A helix lined with charged side chains is awkward to bind: its acids and lysines are comfortable in water, and a binder must repay whatever hydration it strips away. The site here, on the bacterial ribosome-associated translation inhibitor RaiA, combines such a helix with hydrophobic residues on a neighboring strand. The binder is a nanobody, numbered sequentially rather than by an antibody scheme. All structures and outcomes below are computed predictions, not laboratory measurements.

Target sequence: MKVTLTTRHFEPTQALKERIDKKLGRLDKFGRIDHLEIILELDGRIRKAELIAKLRHEVLTAKGEDHNIYNAFLIAYRKLEHQLRNYEERITSHHK

Starting nanobody: QVQLQESGGGLVQAGGSLRLSCTVSGRTSSIKVMGWFRQAAGKGREFVAAMLAISGFPYHTDSVKGRFTISKDSAKNTMYLQMNSLKPEDTAVYYCAHGSSYSYSEFYDSVVNWGQGTQVTVSS

The two are predicted to dock like this:
Amino acid sequence: MKVTLTTRHFEPTQALKERIDKKLGRLDKFGRIDHLEIILELDGRIRKAELIAKLRHEVLTAKGEDHNIYNAFLIAYRKLEHQLRNYEERITSHHK
Amino acid sequence: QVQLQESGGGLVQAGGSLRLSCTVSGRTSSIKVMGWFRQAAGKGREFVAAMLAISGFPYHTDSVKGRFTISKDSAKNTMYLQMNSLKPEDTAVYYCAHGSSYSYSEFYDSVVNWGQGTQVTVSS
């Protein structure tokens, strides 16, 4: 899995990068993501995260917002995780 | 276990470039952080650069920031250190290493394996 991190209006701390990397372990083990784009943004008081997962034949996106940037990332991450589980269920049910 | 093998060292003039490679084999799924340290003659090992194993997010020490770039090629199980604008003070034995911590600041204390080292010599 290739990962790209884009940040807008701030520099990510070492701690933030470390927490994100640790969380990505489950997505990497999923094994179907070719490229994950992570976009983090400060927009006034709002912290925004967007995850764009490029699979072989599909693109999945998820967004999250919070007053804390890591929580915004977690909201987007959980939405993406749910979409990936649904995707895997769809492709495995067609191989019955 | 994990095995590390460096290559790409050599003699280069000041202002020149080199790319170091670290080929990784064995149980690579246990790797949390990887990176480069260097040891000049008569000195201790100092941190140069690291990347996190999953994301590849890089961190470079201030003295090499903007000149050195750590990267990886996951298909070849290889980590690289691109060294540009080399200075005589960069002369050292360069070691690749991997660690059991997810933390850049804890990397040195968490090193599990070191490579054998590759000499980089920068002439004026």
């Amino acid at each position: 899995m290739k990962v790209t991190l884009t940040t807008r209006h701030f520099e990510p701390t070492q701690a933030l990068k470390e927490r994100i990397d640790k969380k990505l372990g489950r997505l990497d083990k999923f094994g179907r993501i070719d490229h994950l784009e992570i976009i983090l943004e400060l927009d006034g008081r709002i912290r925004k995260a967007e995850l764009i997962a490029k699979l072989r034949h599909e693109v999945l996106t998820a967004k999250g917002e919070d007053h804390n940037i890591y929580n915004a990332f977690l909201i987007a991450y959980r939405k993406l995780e749910h979409q990936l589980r649904n995707y895997e269920e769809r492709i495995t049910s067609h191989h019955k | 276990q994990v095995q590390l093998q460096e290559s790409g060292g050599g003699l280069v003039q000041a202002g020149g470039s080199l790319r170091l490679s670290c080929t990784v084999s064995g149980r690579t799924s246990s790797i949390k952080v990887m990176g480069w340290f260097r040891q000049a003659a008569g000195k201790g090992r100092e941190f140069v650069a690291a990347m996190l194993a999953i994301s590849g997010f890089p961190y470079h020490t201030d003295s090499v920031k903007g000149r050195f770039t750590i990267s990886k090629d996951s298909a070849k199980n290889t980590m690289y250190l691109q060294m540009n604008s080399l200075k005589p003070e960069d002369t050292a034995v360069y070691y690749c290493a991997h660690g059991s911590s997810y933390s850049y600041s804890e990397f040195y204390d968490s090193v599990v394996n070191w490579g054998q080292g590759t000499q980089v010599t920068v002439s004026s």

Each variant makes substitutions in the working design, the best nanobody so far.

The first changes Phe57 to Val, Tyr104 to Asn and Ser105 to Lys. In CDR2, Phe57 rests against RaiA's Val3, Leu5, Lys17 and Ile20. In CDR3, Tyr104 meets target Gln14 and Glu18, while Ser105 grazes Glu18. With these substitutions, engagement will likely be severely impaired. No reliable pose emerges, perhaps because two large rings disappear together.

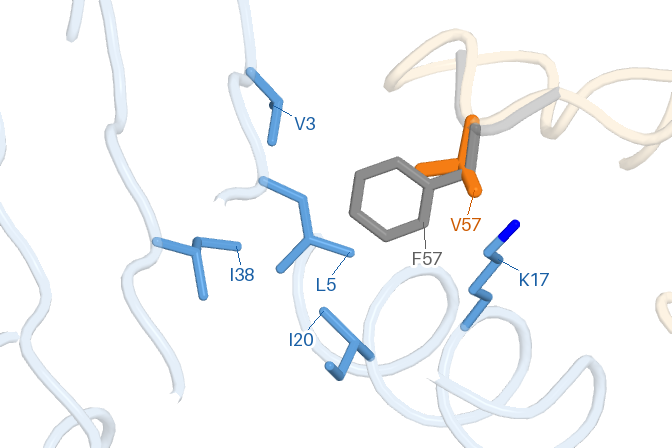
Phe57 to Val, overlaid on the earlier pose near target Val3, Leu5, Lys17 and Ile20, with the old side chain gray, the new orange and target residues blue. Dashes in these pictures mark polar contacts in a single prediction; the discussion ignores those that don't recur across predictions.

Next come Pro58 to Trp and Ser103 to Asp, where the original residues only brush RaiA's Lys17 and Glu18, respectively. Predicted binding is greatly diminished, and the pose becomes uncertain. Charge repulsion from Glu18 or the tryptophan's bulk could be responsible.

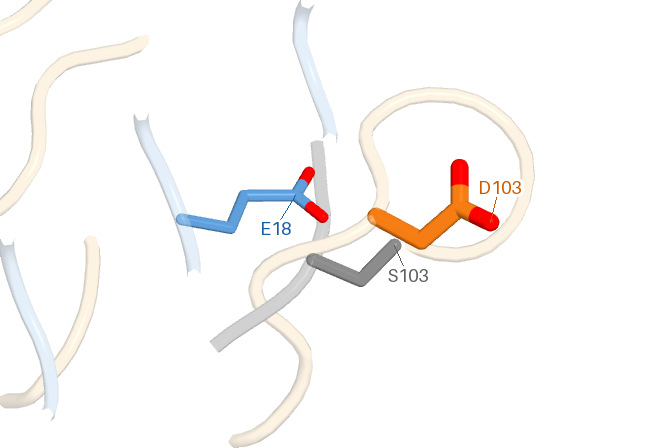
Ser103 to Asp, overlaid on the earlier pose beside target Glu18.

Another variant changes Tyr59 to Pro and Ser105 to Arg. Tyr59 leans on RaiA's Gln14, and Ser105 sits at the edge of its Glu18. The modelled grip loosens sharply, with no dependable placement. Proline may distort CDR2, outweighing any attraction between arginine and glutamate.

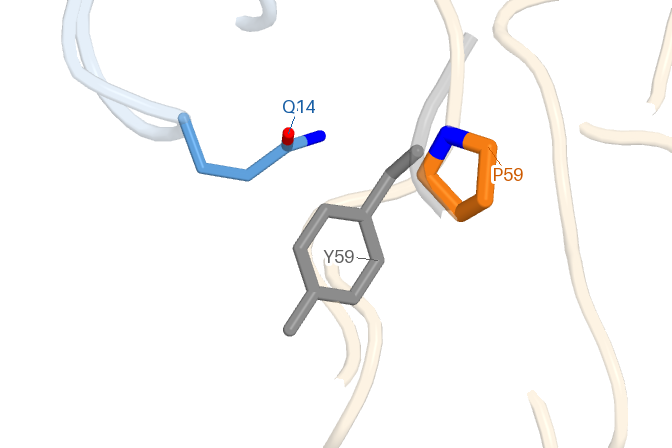
Tyr59 to Pro, with target Gln14.

Leu52, lying across RaiA's Lys17, Glu18 and Asp21, now becomes Asn, while Phe57, over the hydrophobic patch, becomes Ile. Engagement will likely be badly impaired. The complex is unresolved, and this pair alone cannot show which substitution is costly.

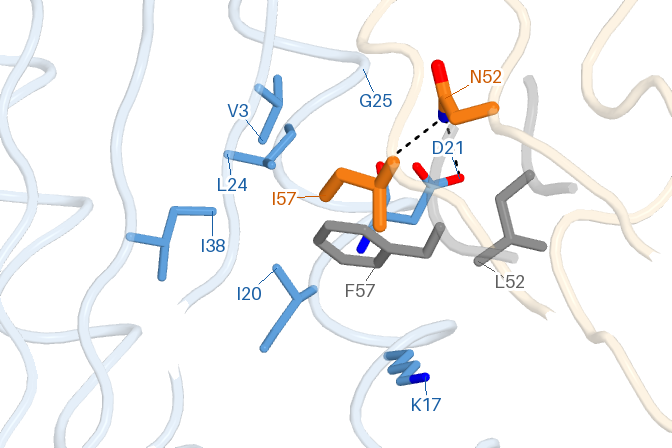
Phe57 to Ile and Leu52 to Asn, near target Val3, Lys17, Ile20 and Asp21.

Here Ile54 to Met and Gly56 to Arg are examined. Ile54 contacts RaiA's Asp21, Leu24 and Asp28, and its backbone hydrogen-bonds to Asp21, which Gly56 skims. Computed binding falls steeply, leaving no trustworthy pose. Glycine may permit a loop shape that arginine resists.

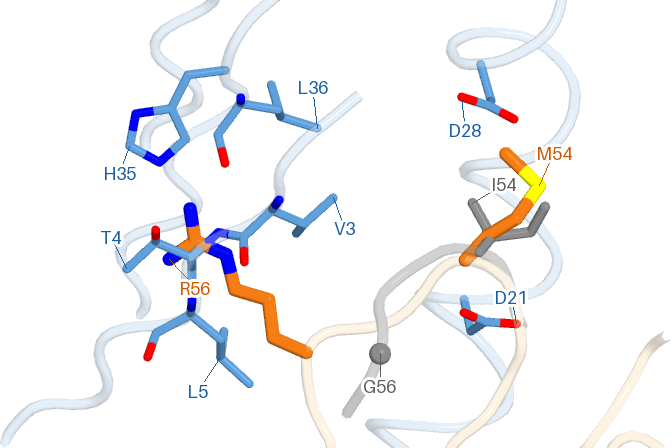
Ile54 to Met and Gly56 to Arg, overlaid on the earlier pose near target Val3, Asp21 and Asp28.

Ile54 to Leu, on its own, moves a branch point in the side chain facing RaiA's Asp21, Leu24 and Asp28. The predicted grip loosens, and the pose is uncertain. The contacts do not explain this sensitivity to an isomer.

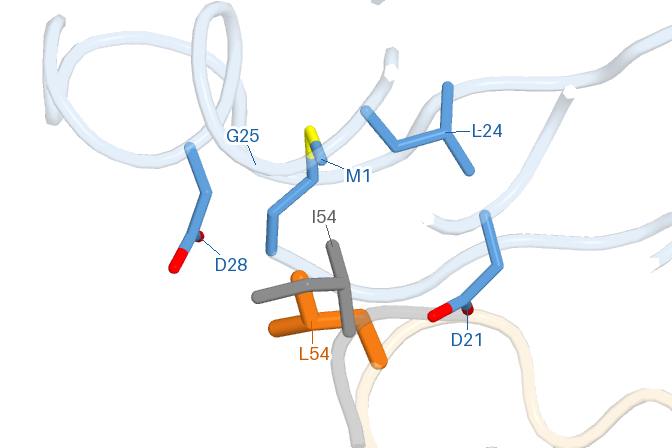
Ile54 to Leu, with target Asp21, Leu24 and Asp28.

Phe57 to Ser puts a small hydroxyl in place of the ring covering RaiA's Val3, Leu5, Lys17 and Ile20. Engagement will likely be greatly impaired. No convincing complex forms, suggesting that this patch needs a large nonpolar cover.

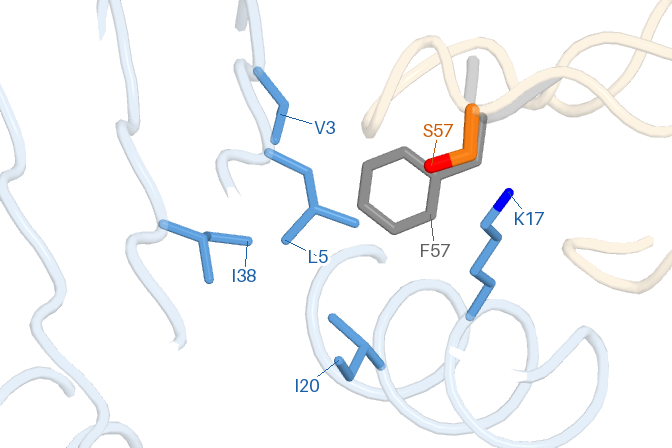
Phe57 to Ser, with target Val3, Leu5, Lys17 and Ile20.

Phe57 to Trp offers the same patch a larger ring. Predicted binding is essentially unaffected. Trp57 keeps RaiA's Leu5, Lys17 and Ile20 and trades Val3 for Ile38, while binder Ser55 loses its packing against target Asp21. Either aromatic seems to serve, and the working design keeps Phe57.

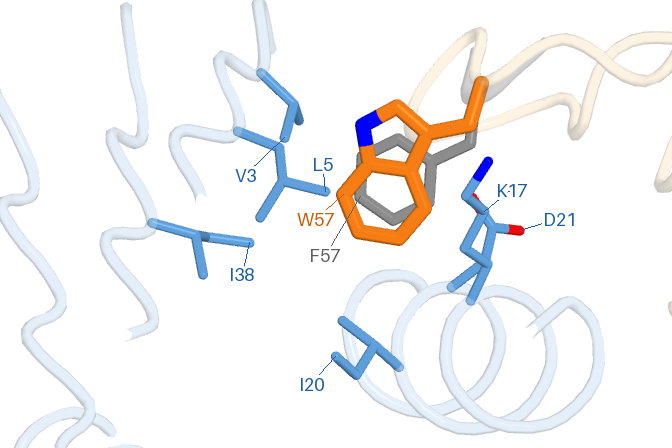
Phe57 to Trp, with target Val3, Leu5, Lys17, Ile20 and Ile38.

The next variant changes Gly56 to Leu, at the fringe of RaiA's Asp21, and Tyr102 to Phe, against its Lys22. The modelled grip loosens drastically, with no settled pose. Crowding at position 56 is plausible, though the lost tyrosine hydroxyl may also matter.

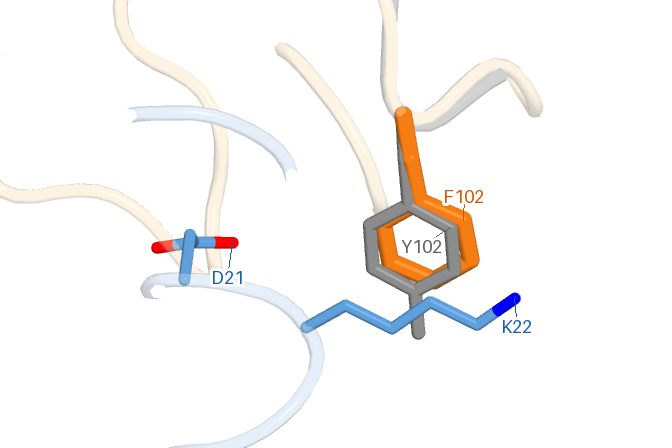
Tyr102 to Phe, overlaid on the earlier pose near target Asp21 and Lys22.

Leu52 to His, Ala53 to Pro and Ser55 to Val all border RaiA's Asp21. Leu52 rests on it, Ala53 grazes it, and Ser55 hydrogen-bonds to it through side chain and backbone while touching target Val3. Engagement will likely be severely impaired. The pose is unreliable; valine's missing hydroxyl and proline's rigidity are both possible causes.

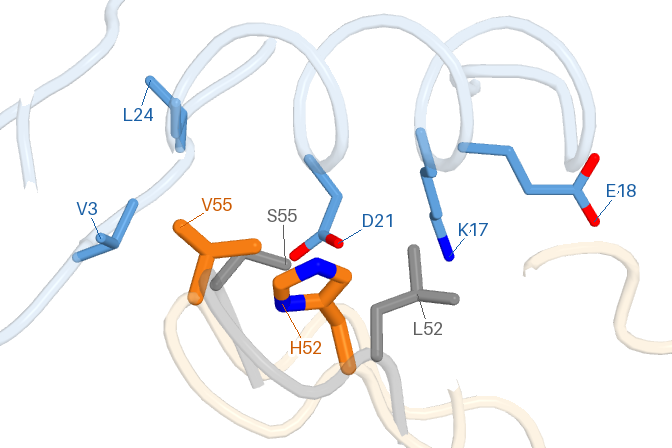
Ser55 to Val and Leu52 to His, overlaid on the earlier pose near target Val3, Glu18 and Asp21.

Here Leu52 to Phe and Ile54 to Leu alter the residues spanning RaiA's helix from Lys17 to Asp28. Predicted binding is greatly diminished, with no clear placement. Leu54 alone cost less, so the ring at 52 probably adds a penalty.

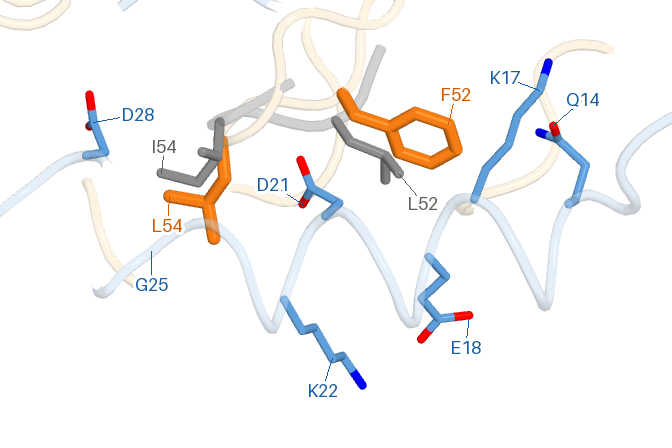
Ile54 to Leu and Leu52 to Phe, near target Lys17, Glu18, Asp21 and Asp28.

Leu52 to Asp and Phe57 to Gln make polar the residues over RaiA's Glu18 and Asp21 and over its hydrophobic patch. The computed grip loosens sharply, and no pose is dependable. An acid facing acids and an uncovered patch could each contribute.

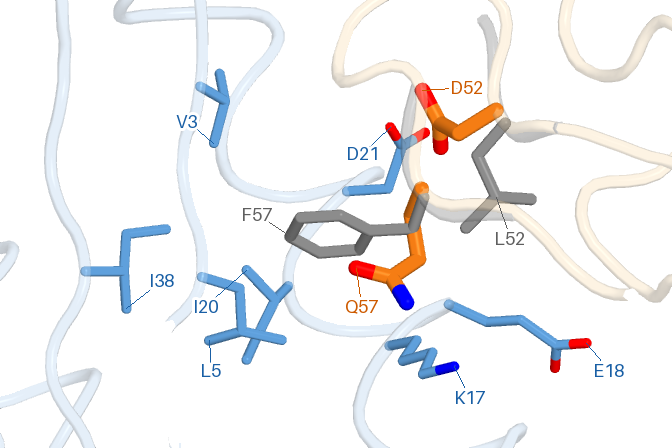
Phe57 to Gln and Leu52 to Asp, overlaid on the earlier pose near target Leu5, Glu18, Ile20 and Asp21.

Leu52 to Asn is now made alone, at the position touching RaiA's Lys17, Glu18 and Asp21. Engagement will likely be enhanced, and this becomes the working design. The nanobody shifts, leaving Asn52 against only Asp21. Phe57 reaches that aspartate too, and Tyr59 settles on target Lys17, hydrogen-bonding to its backbone. Ile54 and Ser55 give up their backbone bonds to Asp21, and Ser55 leaves target Val3. The gain may come from this reseating. It also implicates Ile57 in the earlier pairing with Asn52.

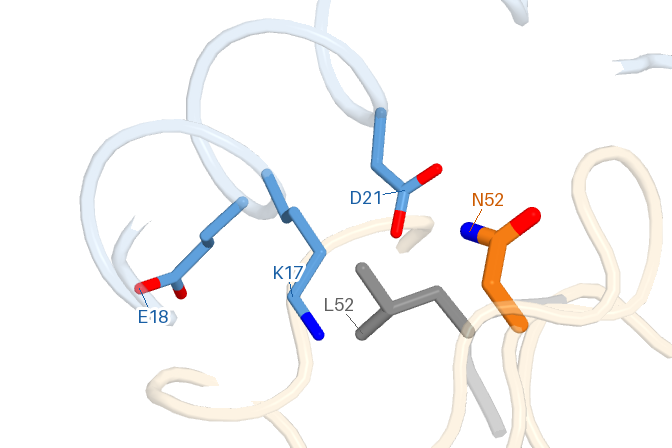
Leu52 to Asn, with target Lys17, Glu18 and Asp21.

Next are Asn52 to Arg, Glu106 to Asp and Asp109 to Ser. Asn52 touches RaiA's Asp21, Glu106 skims its Lys22, and Asp109 has no lasting contact. Predicted binding is greatly diminished. Arg52 lies against target Glu18 and Asp21 without a salt bridge, and neither Asp106 nor Ser109 holds the target. The pose shifts, restoring some starting contacts but pulling Tyr59 off target Lys17, which may explain the loss.

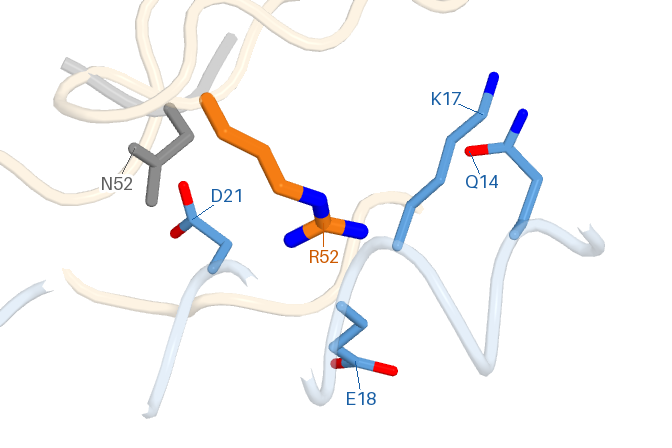
Asn52 to Arg, with target Lys17, Glu18 and Asp21.

Asn52 to Tyr and Ser55 to Lys replace one residue touching RaiA's Asp21 and another hydrogen-bonded to it. The modelled grip loosens drastically, with no credible pose. Both replacements may be too large, despite lysine's complementary charge.

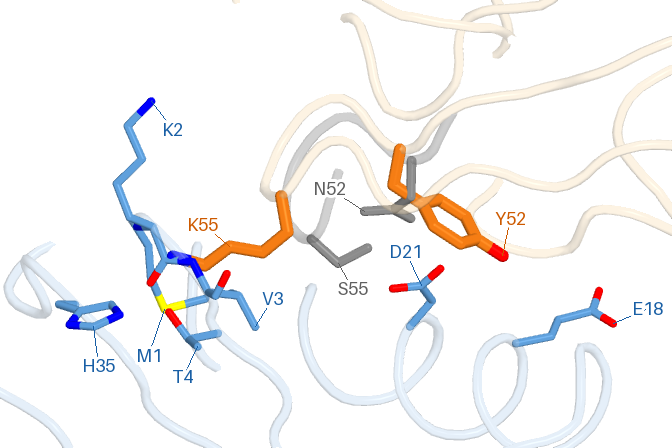
Ser55 to Lys and Asn52 to Tyr, overlaid on the earlier pose near target Val3, Glu18 and Asp21.

Ile54 to Leu returns, now with Ile54 touching just RaiA's Leu24 and Asp28. Engagement will likely be preserved. Leu54 keeps both contacts, and Tyr102 gains a hydrogen bond to Asp28. Ile54 stays in the working design, but the shifted pose apparently tolerates a substitution that the starting pose did not.

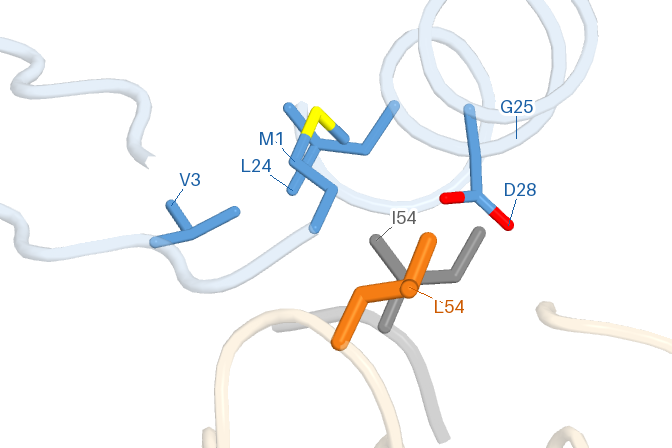
Ile54 to Leu, with target Leu24 and Asp28.

Here Asn52 to Val and Phe57 to Trp are examined. Both original residues touch RaiA's Asp21, and Phe57 also covers Leu5 and Lys17. Predicted binding is enhanced, and both are carried forward. Val52 stays against Asp21, Trp57 adds target Ile20, Ile54 reaches target Met1, and Glu106 forms a salt bridge with target Lys22. Fuller hydrophobic coverage may help, though neither substitution is isolated in this background.

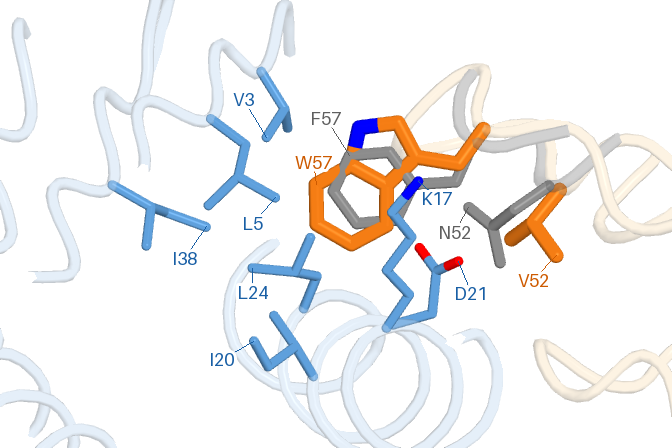
Phe57 to Trp and Asn52 to Val, near target Leu5, Lys17, Ile20 and Asp21.

Val33 to Leu, Ile54 to Leu and Pro58 to Thr come together. Val33, in CDR1, has no lasting target contact; Ile54 touches RaiA's Met1, Leu24 and Asp28; Pro58 brushes its Gln14. The predicted grip tightens, and all three are kept. Leu33 remains off the interface, Leu54 adds target Val3, and the Thr58 backbone hydrogen-bonds to target Lys17. Tyr102 bonds to target Asp28, while Trp57 leaves Asp21. Replacing proline frees a backbone amide and may relax the loop, but the credit cannot be divided.

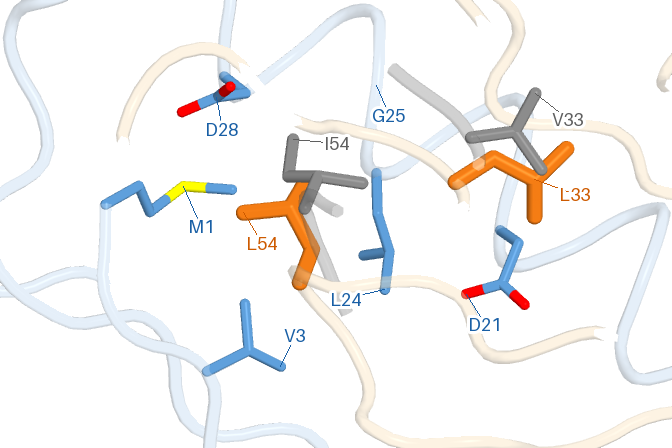
Ile54 to Leu and Val33 to Leu, with target Met1, Val3, Leu24 and Asp28.

This is the best design overall, with a confidently modelled interface and predicted binding far better than at the start. It carries Leu33, Val52, Leu54, Trp57 and Thr58.

Final nanobody: QVQLQESGGGLVQAGGSLRLSCTVSGRTSSIKLMGWFRQAAGKGREFVAAMVALSGWTYHTDSVKGRFTISKDSAKNTMYLQMNSLKPEDTAVYYCAHGSSYSYSEFYDSVVNWGQGTQVTVSS

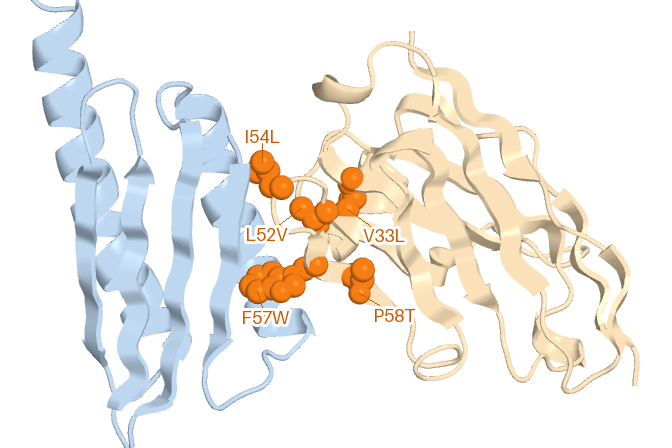
The final complex, with RaiA pale blue, the nanobody pale orange and side chains that differ from the start as orange spheres.

For this target, the predictions favor hydrophobic cover beside a network of hydrogen bonds. Binder position 57 wants an aromatic over RaiA's Leu5, Lys17 and Ile20. Position 54 suits a branched aliphatic, here leucine against target Met1, Val3, Leu24 and Asp28, and position 52 a compact, uncharged residue beside target Asp21.

Neutral polar groups serve the charged helix. Ser55 and Tyr59 hydrogen-bond to RaiA's Asp21, Thr58 and Tyr59 to its Lys17, and Tyr102 to its Asp28. Ser103 and Ser105 engage target Glu18, while Tyr104 and the backbone of framework His60 bond to target Gln14.

The predictions disfavor nonaromatic residues at 57. Less certainly, since these came only in combinations, they disfavor rings or charges at 52, replacing Ser55 or Gly56, proline at 53 or 59, and charges at 103 or 105. They also favor retesting conservative substitutions after a pose shift, since the same change can fare differently.